Editing a minibinder against a Drosophila kinase

The target is mitogen-activated protein kinase kinase kinase 7-like isoform X1 from Drosophila innubila, possibly a single domain of it: MILDRIYKTEYTAPEVLVESKYTEKSDVYSFGIILWEVMSRKKPFSEMSLLEIMDKVQKGIRPDLNDANIFKNTNPIKDFNTKCWHSDPQKRPTMKNLILSLGNMLLSA

The starting binder has 63 residues: MKDLRELLESSDDFNSDDIRALREALLAFGEAKKRDDVTDDEWEEEVLEFAVETAEEILEARQ

Modelled complex:
């Protein structure tokens, strides 16, 4: 089987993995994973195979937001990141609201 | 923040190409700025500042 590379499976939204539904909201999902990686300084789903990642993501499993204090429960970044990678694309922010949220979190720090 | 809101109102909305560019810039920033001497709070602020500044640059480049 020749795969037209499922690049960066760890960053790929569940609806893309299952149904190839590429939308603005799937890009928002990928941003959430990347923000977690940069903030935590850890790799998402490290040591997992491609099939394990696909299975876990479909079941709603995400990188651990409680890893290090940077994602404290009262920190708005944690809530923001959770919304970005929500299993329901309609619950994810729009791209405009994503950018505005980043600005708001910076001002409240 | 005032600049970011003004840019979003005076230009087209942030699109898929813009978010992908921001994503790649963030990954490169994280790898280039890997430091042991930065507290978690300082790192959070640096990442947020970088993300906002990069989004502003992307929107300004479309003028």
């Amino acid at each position: 089987m020749i795969l037209d590379r499922i690049y960066k499976t760890e960053y790929t939204a569940p609806e893309v993995l299952v149904e190839s539904k590429y939308t603005e909201k799937s890009d928002v999902y990928s941003f959430g994973i990347i923000l977690w990686e940069v903030m935590s300084r850890k790799k998402p789903f490290s040591e997992m195979s491609l099939l394990e990642i696909m299975d876990k993501v479909q079941k709603g499993i995400r990188p651990d937001l409680n890893d290090a204090n940077i994602f404290k429960n009262t920190n708005p970044i944690k809530d923001f990141n959770t919304k970005c990678w929500h299993s329901d694309p309609q619950k994810r922010p729009t791209m405009k609201n994503l950018i505005l949220s980043l600005g708001n979190m910076l001002l409240s720090a | 923040m005032k600049d970011l809101r003004e840019l979003l109102e005076s230009s087209d909305d942030f699109n898929s190409d813009d978010i992908r560019a921001l994503r790649e810039a963030l990954l490169a920033f994280g790898e280039a700025k890997k430091r042991d001497d930065v507290t978690d709070d300082e790192w959070e602020e640096e990442v947020l500042e970088f993300a906002v500044e990069t989004a502003e640059e992307i929107l300004e480049a479309r003028q």

The site on the target is mostly helical. Its nonpolar residues include F31, I34, V38, M39, M95, L98, I99, L102 and L106. It also takes in I2, I6 and Y7 near the start of the chain, the acidic D27 and E37, and loop residues such as R41 and N75.

The binder has three helices. Each design is made from the best one so far, called the template, and compared with it. Nothing here is measured: structures and outcomes alike are predictions.

Problem: What happens with F to L at position 14, in a loop, and E to A at position 44, in helix 3?

Solution: The modelled interaction is about the same, and the template stays. Leucine keeps phenylalanine's contact with target I99 and adds M95 and K96. Alanine holds on to target M39 but gives up I70, I77 and a hydrogen bond to N75. Both edits may be mild, or they may cancel.

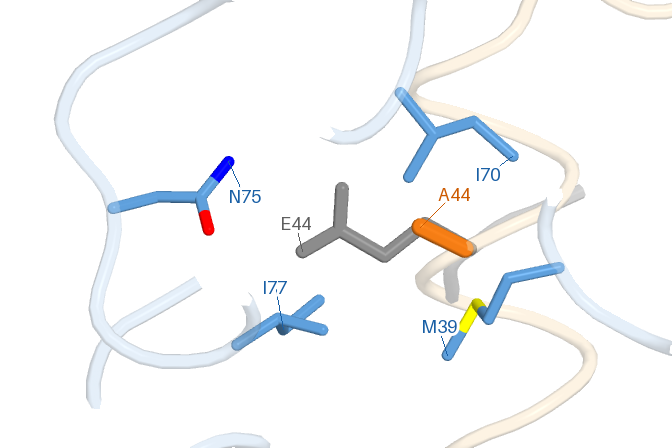
E to A at position 44, old side chain gray and new orange, with target M39, I70, N75 and I77 in blue. In every panel, a dashed line is a polar contact in that particular model; only those that persist from model to model count as bonds in the text.

Problem: What about R to K at position 20, in helix 2, with A to S at position 55, in helix 3?

Solution: Little change is predicted, and neither edit is kept. Although still positive, lysine loses arginine's salt bridge to target D27 and only grazes Y7. Serine, nearly as small as alanine, still rests on target I99.

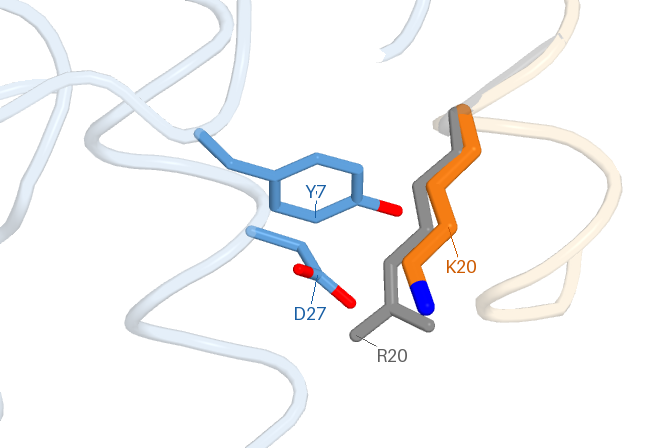
R to K at position 20, with target Y7 and D27.

Problem: How does the binder fare with R to Y at position 20 and V to Y at position 52, in helix 3?

Solution: This is a predicted loss. Binder Y20 trades the salt bridge for packing against target L3, I6 and Y7. Valine 52 lies against target L102 and L106, whereas tyrosine meets G103 and L106. The ring may be too large to settle against L102, but either edit could be responsible.

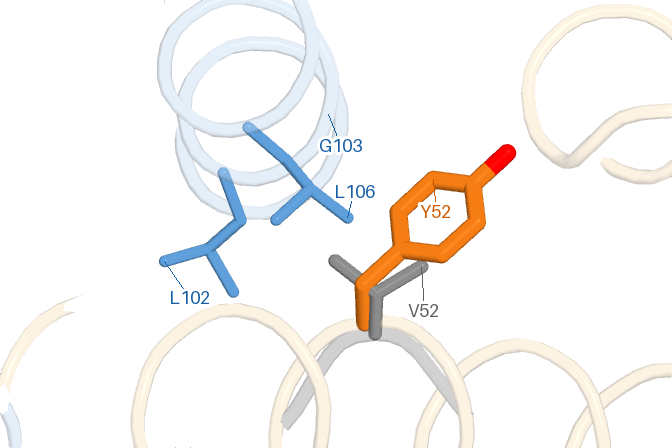
V to Y at position 52, with target L102, G103 and L106.

Problem: Take L to I at position 4, in helix 1, and F to G at position 14. What follows?

Solution: The modelled interaction gets weaker. Isoleucine touches target I99 as leucine does. Glycine, having no side chain, loses I99 and only brushes target E24 and M95. Less nonpolar cover and a looser loop are plausible causes, though isoleucine may contribute.

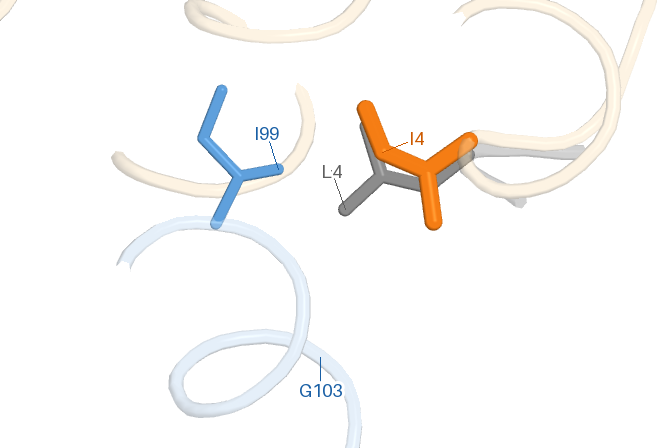
L to I at position 4, with target I99 and G103.

Problem: What comes of R to W at position 35, in a loop, and A to D at position 55?

Solution: The predicted loss is large. In the template, R35 makes a backbone hydrogen bond to target R41, and A55 sits on target I99. The new design cannot be placed reliably, so its contacts are unknown. A charge beside nonpolar I99 could be costly, but so could the bulky tryptophan.

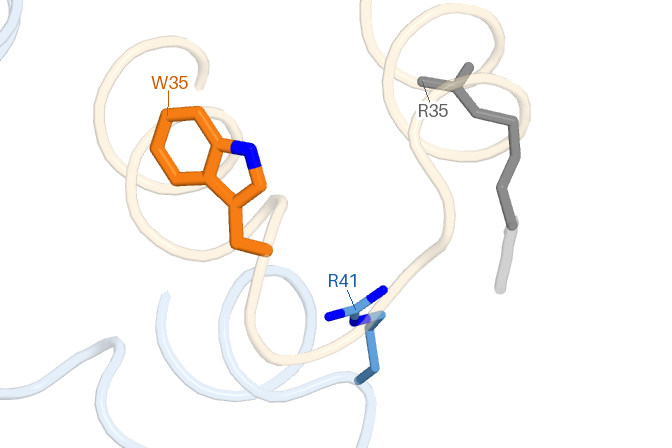
R to W at position 35, laid onto the template's pose, with target R41.

Problem: And I to E at position 19, in helix 2, with D to P at position 41, in helix 3?

Solution: The modelled interaction gets much weaker, and the binder shifts. Isoleucine packs against target D27, F31, M95 and L98. Glutamate loses F31 and L98 and brings its negative charge close to D27, which probably repels it. Proline drops aspartate's faint contact with target K72 and may also disturb the helix.

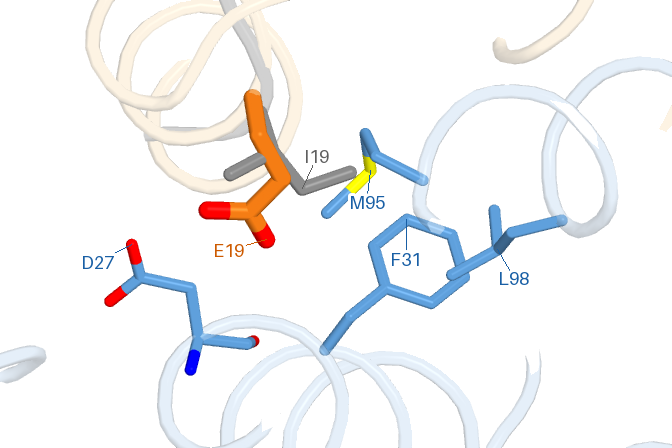
I to E at position 19, with target D27, F31, M95 and L98.

Problem: What if L to I at position 4 comes with N to V at position 15, in a loop?

Solution: A large predicted loss results, with no dependable placement of the binder. The template's L4 lies on target I99 and its N15 hardly reaches target M95, so contacts do not explain the drop. Both new side chains branch near the backbone, which might alter the binder's local shape.

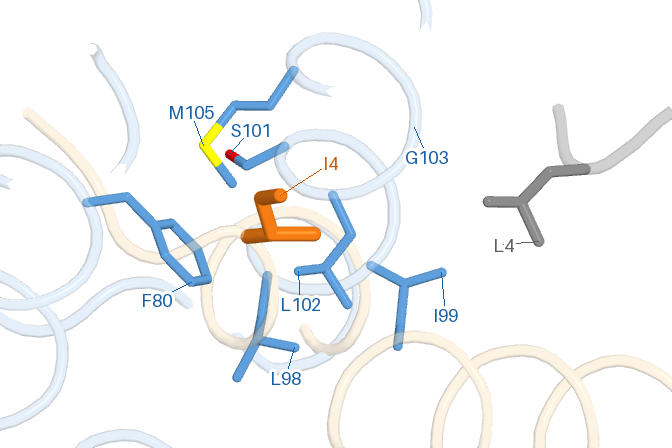
L to I at position 4, laid onto the template's pose, with target residues including L98, I99, L102 and G103.

Problem: In helix 3, what is the effect of D to H at position 41 and E to K at position 49?

Solution: The prediction is essentially level, so the template stands. Histidine loses the faint touch on target K72 and finds no lasting partner. Lysine lies against target L106 as glutamate does, suggesting that this contact uses the side chain's carbon atoms, whatever its charge.

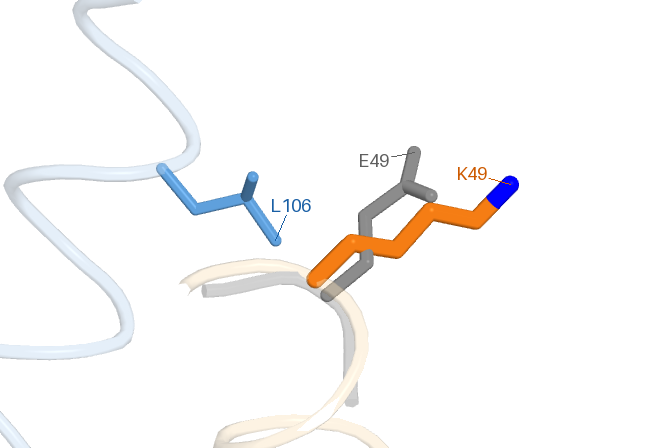
E to K at position 49, with target L106.

Problem: Consider I to M at position 19 and R to D at position 35. How does this design compare?

Solution: It is a predicted gain, and both edits enter the template. Methionine keeps target F31, M95 and L98 while leaving D27. Aspartate has no stable target contact, but binder D36 takes over the backbone hydrogen bond to target R41. Flexible methionine may fit the nonpolar patch better, although neither edit is tested alone.

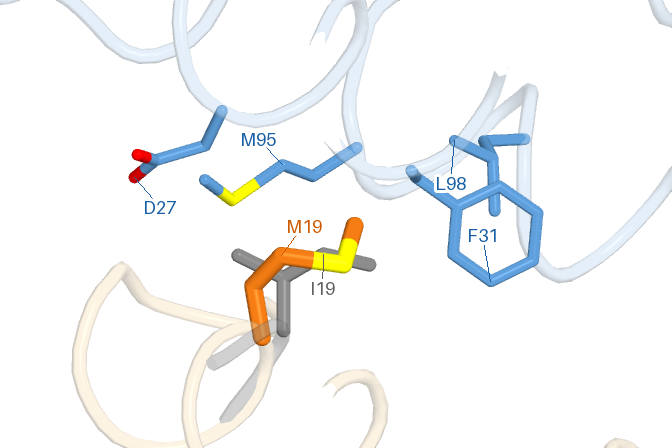
I to M at position 19, with target D27, F31, M95 and L98.

Problem: What happens with E to D at position 44 and A to I at position 55?

Solution: The modelled interaction gets weaker. The shorter aspartate keeps target I77 and the hydrogen bond to N75, exchanging I70 for M39. Isoleucine, like alanine, meets target I99. Crowding at position 55 is possible, but the contacts give no clear cause.

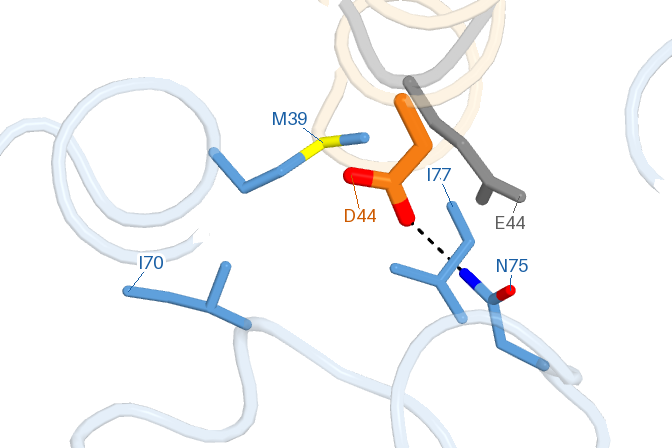
E to D at position 44, with target M39, I70, N75 and I77.

Problem: What about L to Y at position 27, in helix 2, and E to R at position 45, in helix 3?

Solution: The modelled interaction gets stronger, and this design becomes the template. Leucine rests on target I34, whereas tyrosine reaches I2, I6 and E37. Binder E24 also gains packing and a hydrogen bond with target Y7. Arginine only skims target L106, as glutamate does, along with A109. Tyrosine, whose ring and polar tip suit a mixed surface, seems the likelier contributor, but its effect is not isolated.

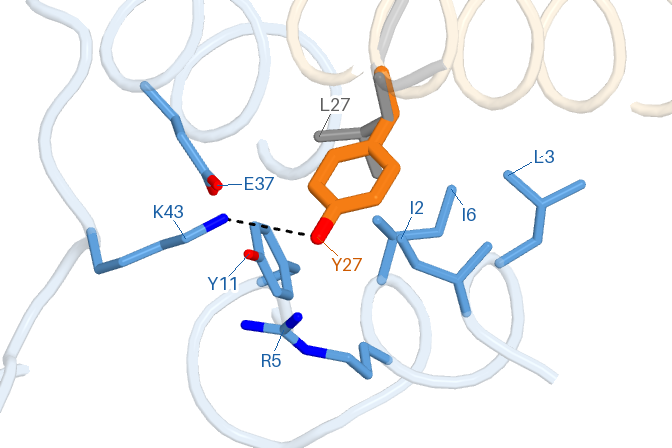
L to Y at position 27, with target residues including I2, I6 and E37.

Problem: In the loops, what comes of F to L at position 14 and D to K at position 36?

Solution: No real change is predicted, and neither edit carries forward. Leucine keeps target I99 and adds M95. Lysine preserves the hydrogen bond to target R41, presumably because a backbone bond depends little on side-chain charge.

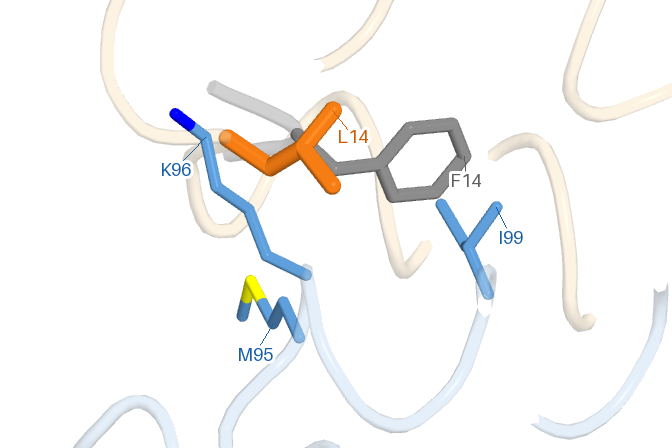
F to L at position 14, with target M95, K96 and I99.

Problem: And if F to L at position 14 is paired with E to Q at position 49?

Solution: The modelled interaction holds about steady, as does the template. Leucine again covers target M95 and I99. Glutamine settles against target L106, which glutamate now only grazes, while binder M19 loses target L98.

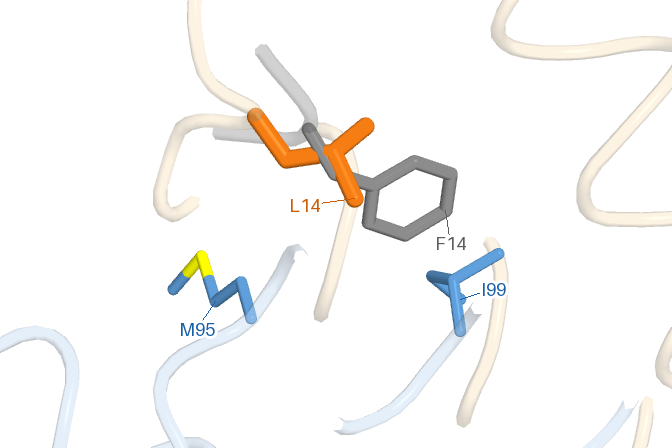
F to L at position 14, with target M95 and I99.

Problem: How do D to K at position 36 and E to Q at position 49 behave together?

Solution: The prediction is roughly a tie, leaving the template in place. The backbone bond to target R41 persists, and glutamine lies on target L106. Binder K34 adds a backbone bond to target R41 while binder W43 loses target V38, changes that may offset each other.

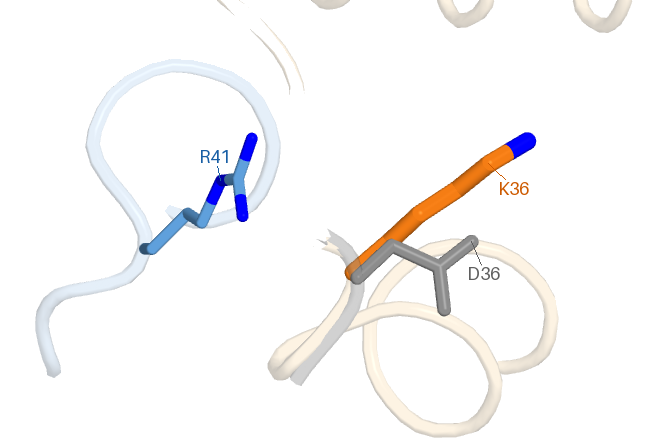
D to K at position 36, with target R41.

Problem: What follows from G to M at position 30, in helix 2, and A to W at position 51, in helix 3?

Solution: The design suffers a large predicted loss. Glycine scarcely meets target V38, and alanine scarcely meets L102. Methionine now presses on target E37, V38 and R41, and tryptophan on F31, L98, I99 and L102. Yet binder R23 loses its salt bridge to target D27 and its packing on F31, and binder R20 leaves target Y7. The added bulk may wedge helix 2 out of position, so new contacts need not mean a better fit.

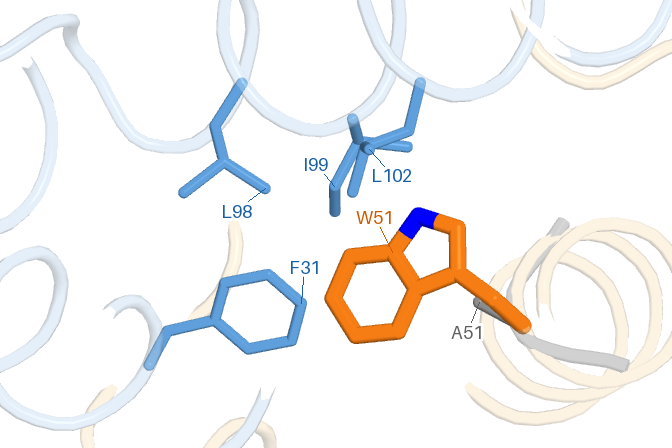
A to W at position 51, with target F31, L98, I99 and L102.

Problem: What is the effect of R to S at position 23, in helix 2, with E to Q at position 49?

Solution: The modelled interaction hardly moves, and the template is retained. Serine gives up the salt bridge to target D27 and the packing on S30 and F31, only brushing the surface. Binder R20 now pairs with target D27, which may compensate. Glutamine again rests on target L106.

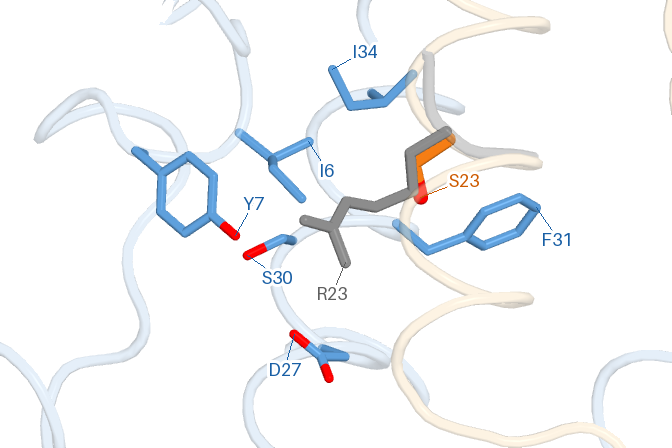
R to S at position 23, with target residues including D27, S30 and F31.

Problem: What about D to K at position 36 with E to R at position 57, in helix 3?

Solution: The predicted result is about even, and neither edit is adopted. Position 36 keeps its backbone bond to target R41. Position 57 has no lasting target contact with either side chain, which may be why reversing its charge is tolerated.

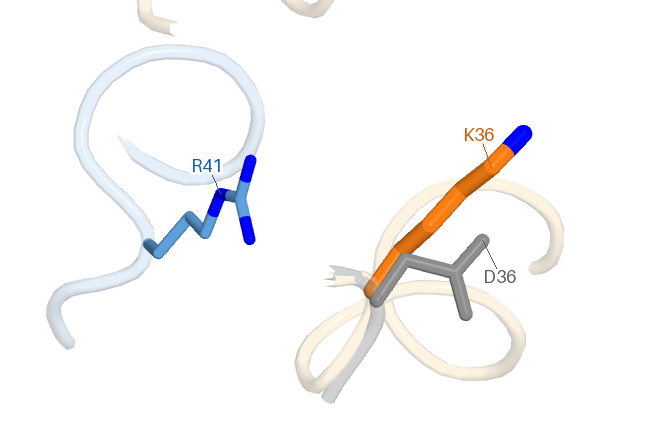
D to K at position 36, beside target R41.

Problem: In helix 2, what happens with M to V at position 19 and K to Y at position 33?

Solution: The modelled interaction gets weaker. Valine keeps target D27 and M95 but loses F31 and L98, and binder E24 loses its hydrogen bond to target Y7. Position 33 only grazes target R41 either way, so valine's shorter reach is the more likely cause.

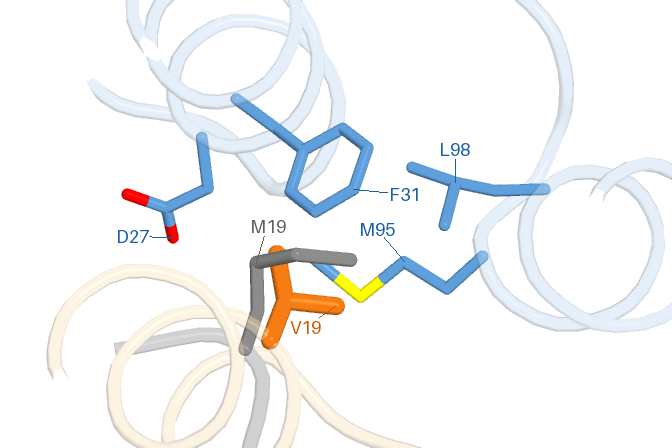
M to V at position 19, with target D27, F31, M95 and L98.

The best design overall carries I to M at position 19, L to Y at position 27, R to D at position 35 and E to R at position 45. It is a large predicted gain over the start, with a confidently modelled interface.

Its sequence is: MKDLRELLESSDDFNSDDMRALREALYAFGEAKKDDDVTDDEWEREVLEFAVETAEEILEARQ

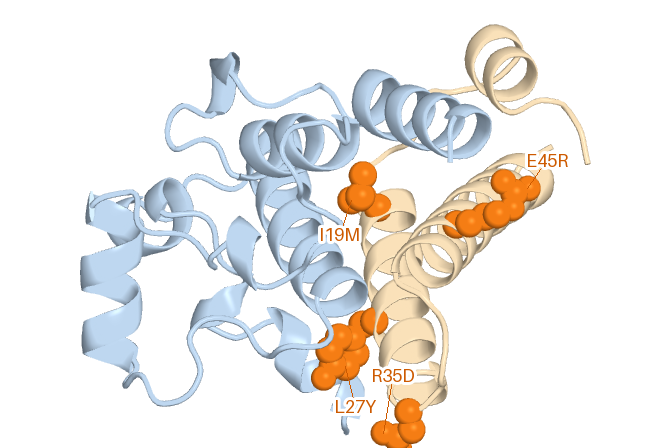
The final complex, with the target pale blue, the binder pale orange and side chains that differ from the start as orange spheres.

What, then, does this target want? The predictions favor a broad nonpolar face. Binder L4, L8, F14 and A55 gather around target I99, and binder L22 and L26 cover target F31. Binder W43, V47, L48 and V52 span target V38, M39, L102 and L106. Position 19 does best with a nonpolar side chain that reaches target F31 and L98, as methionine does. Tyrosine appears to suit position 27, and position 14 accepts phenylalanine or leucine.

Around that face, the favored models place a binder arginine, from position 20 or 23, against target D27. They also make hydrogen bonds from binder S16, E24 and E44 to target D27, Y7 and N75 respectively, and a backbone bond from the loop after helix 2 to target R41. Charge seems to matter little at binder positions 36, 49 and 57.

Because the edits come in pairs, the warnings are inferences. The predictions argue against an acidic or short side chain at binder position 19, glycine at 14, isoleucine at 4, large side chains at 30, 51 and 52, and bulk or negative charge at 55.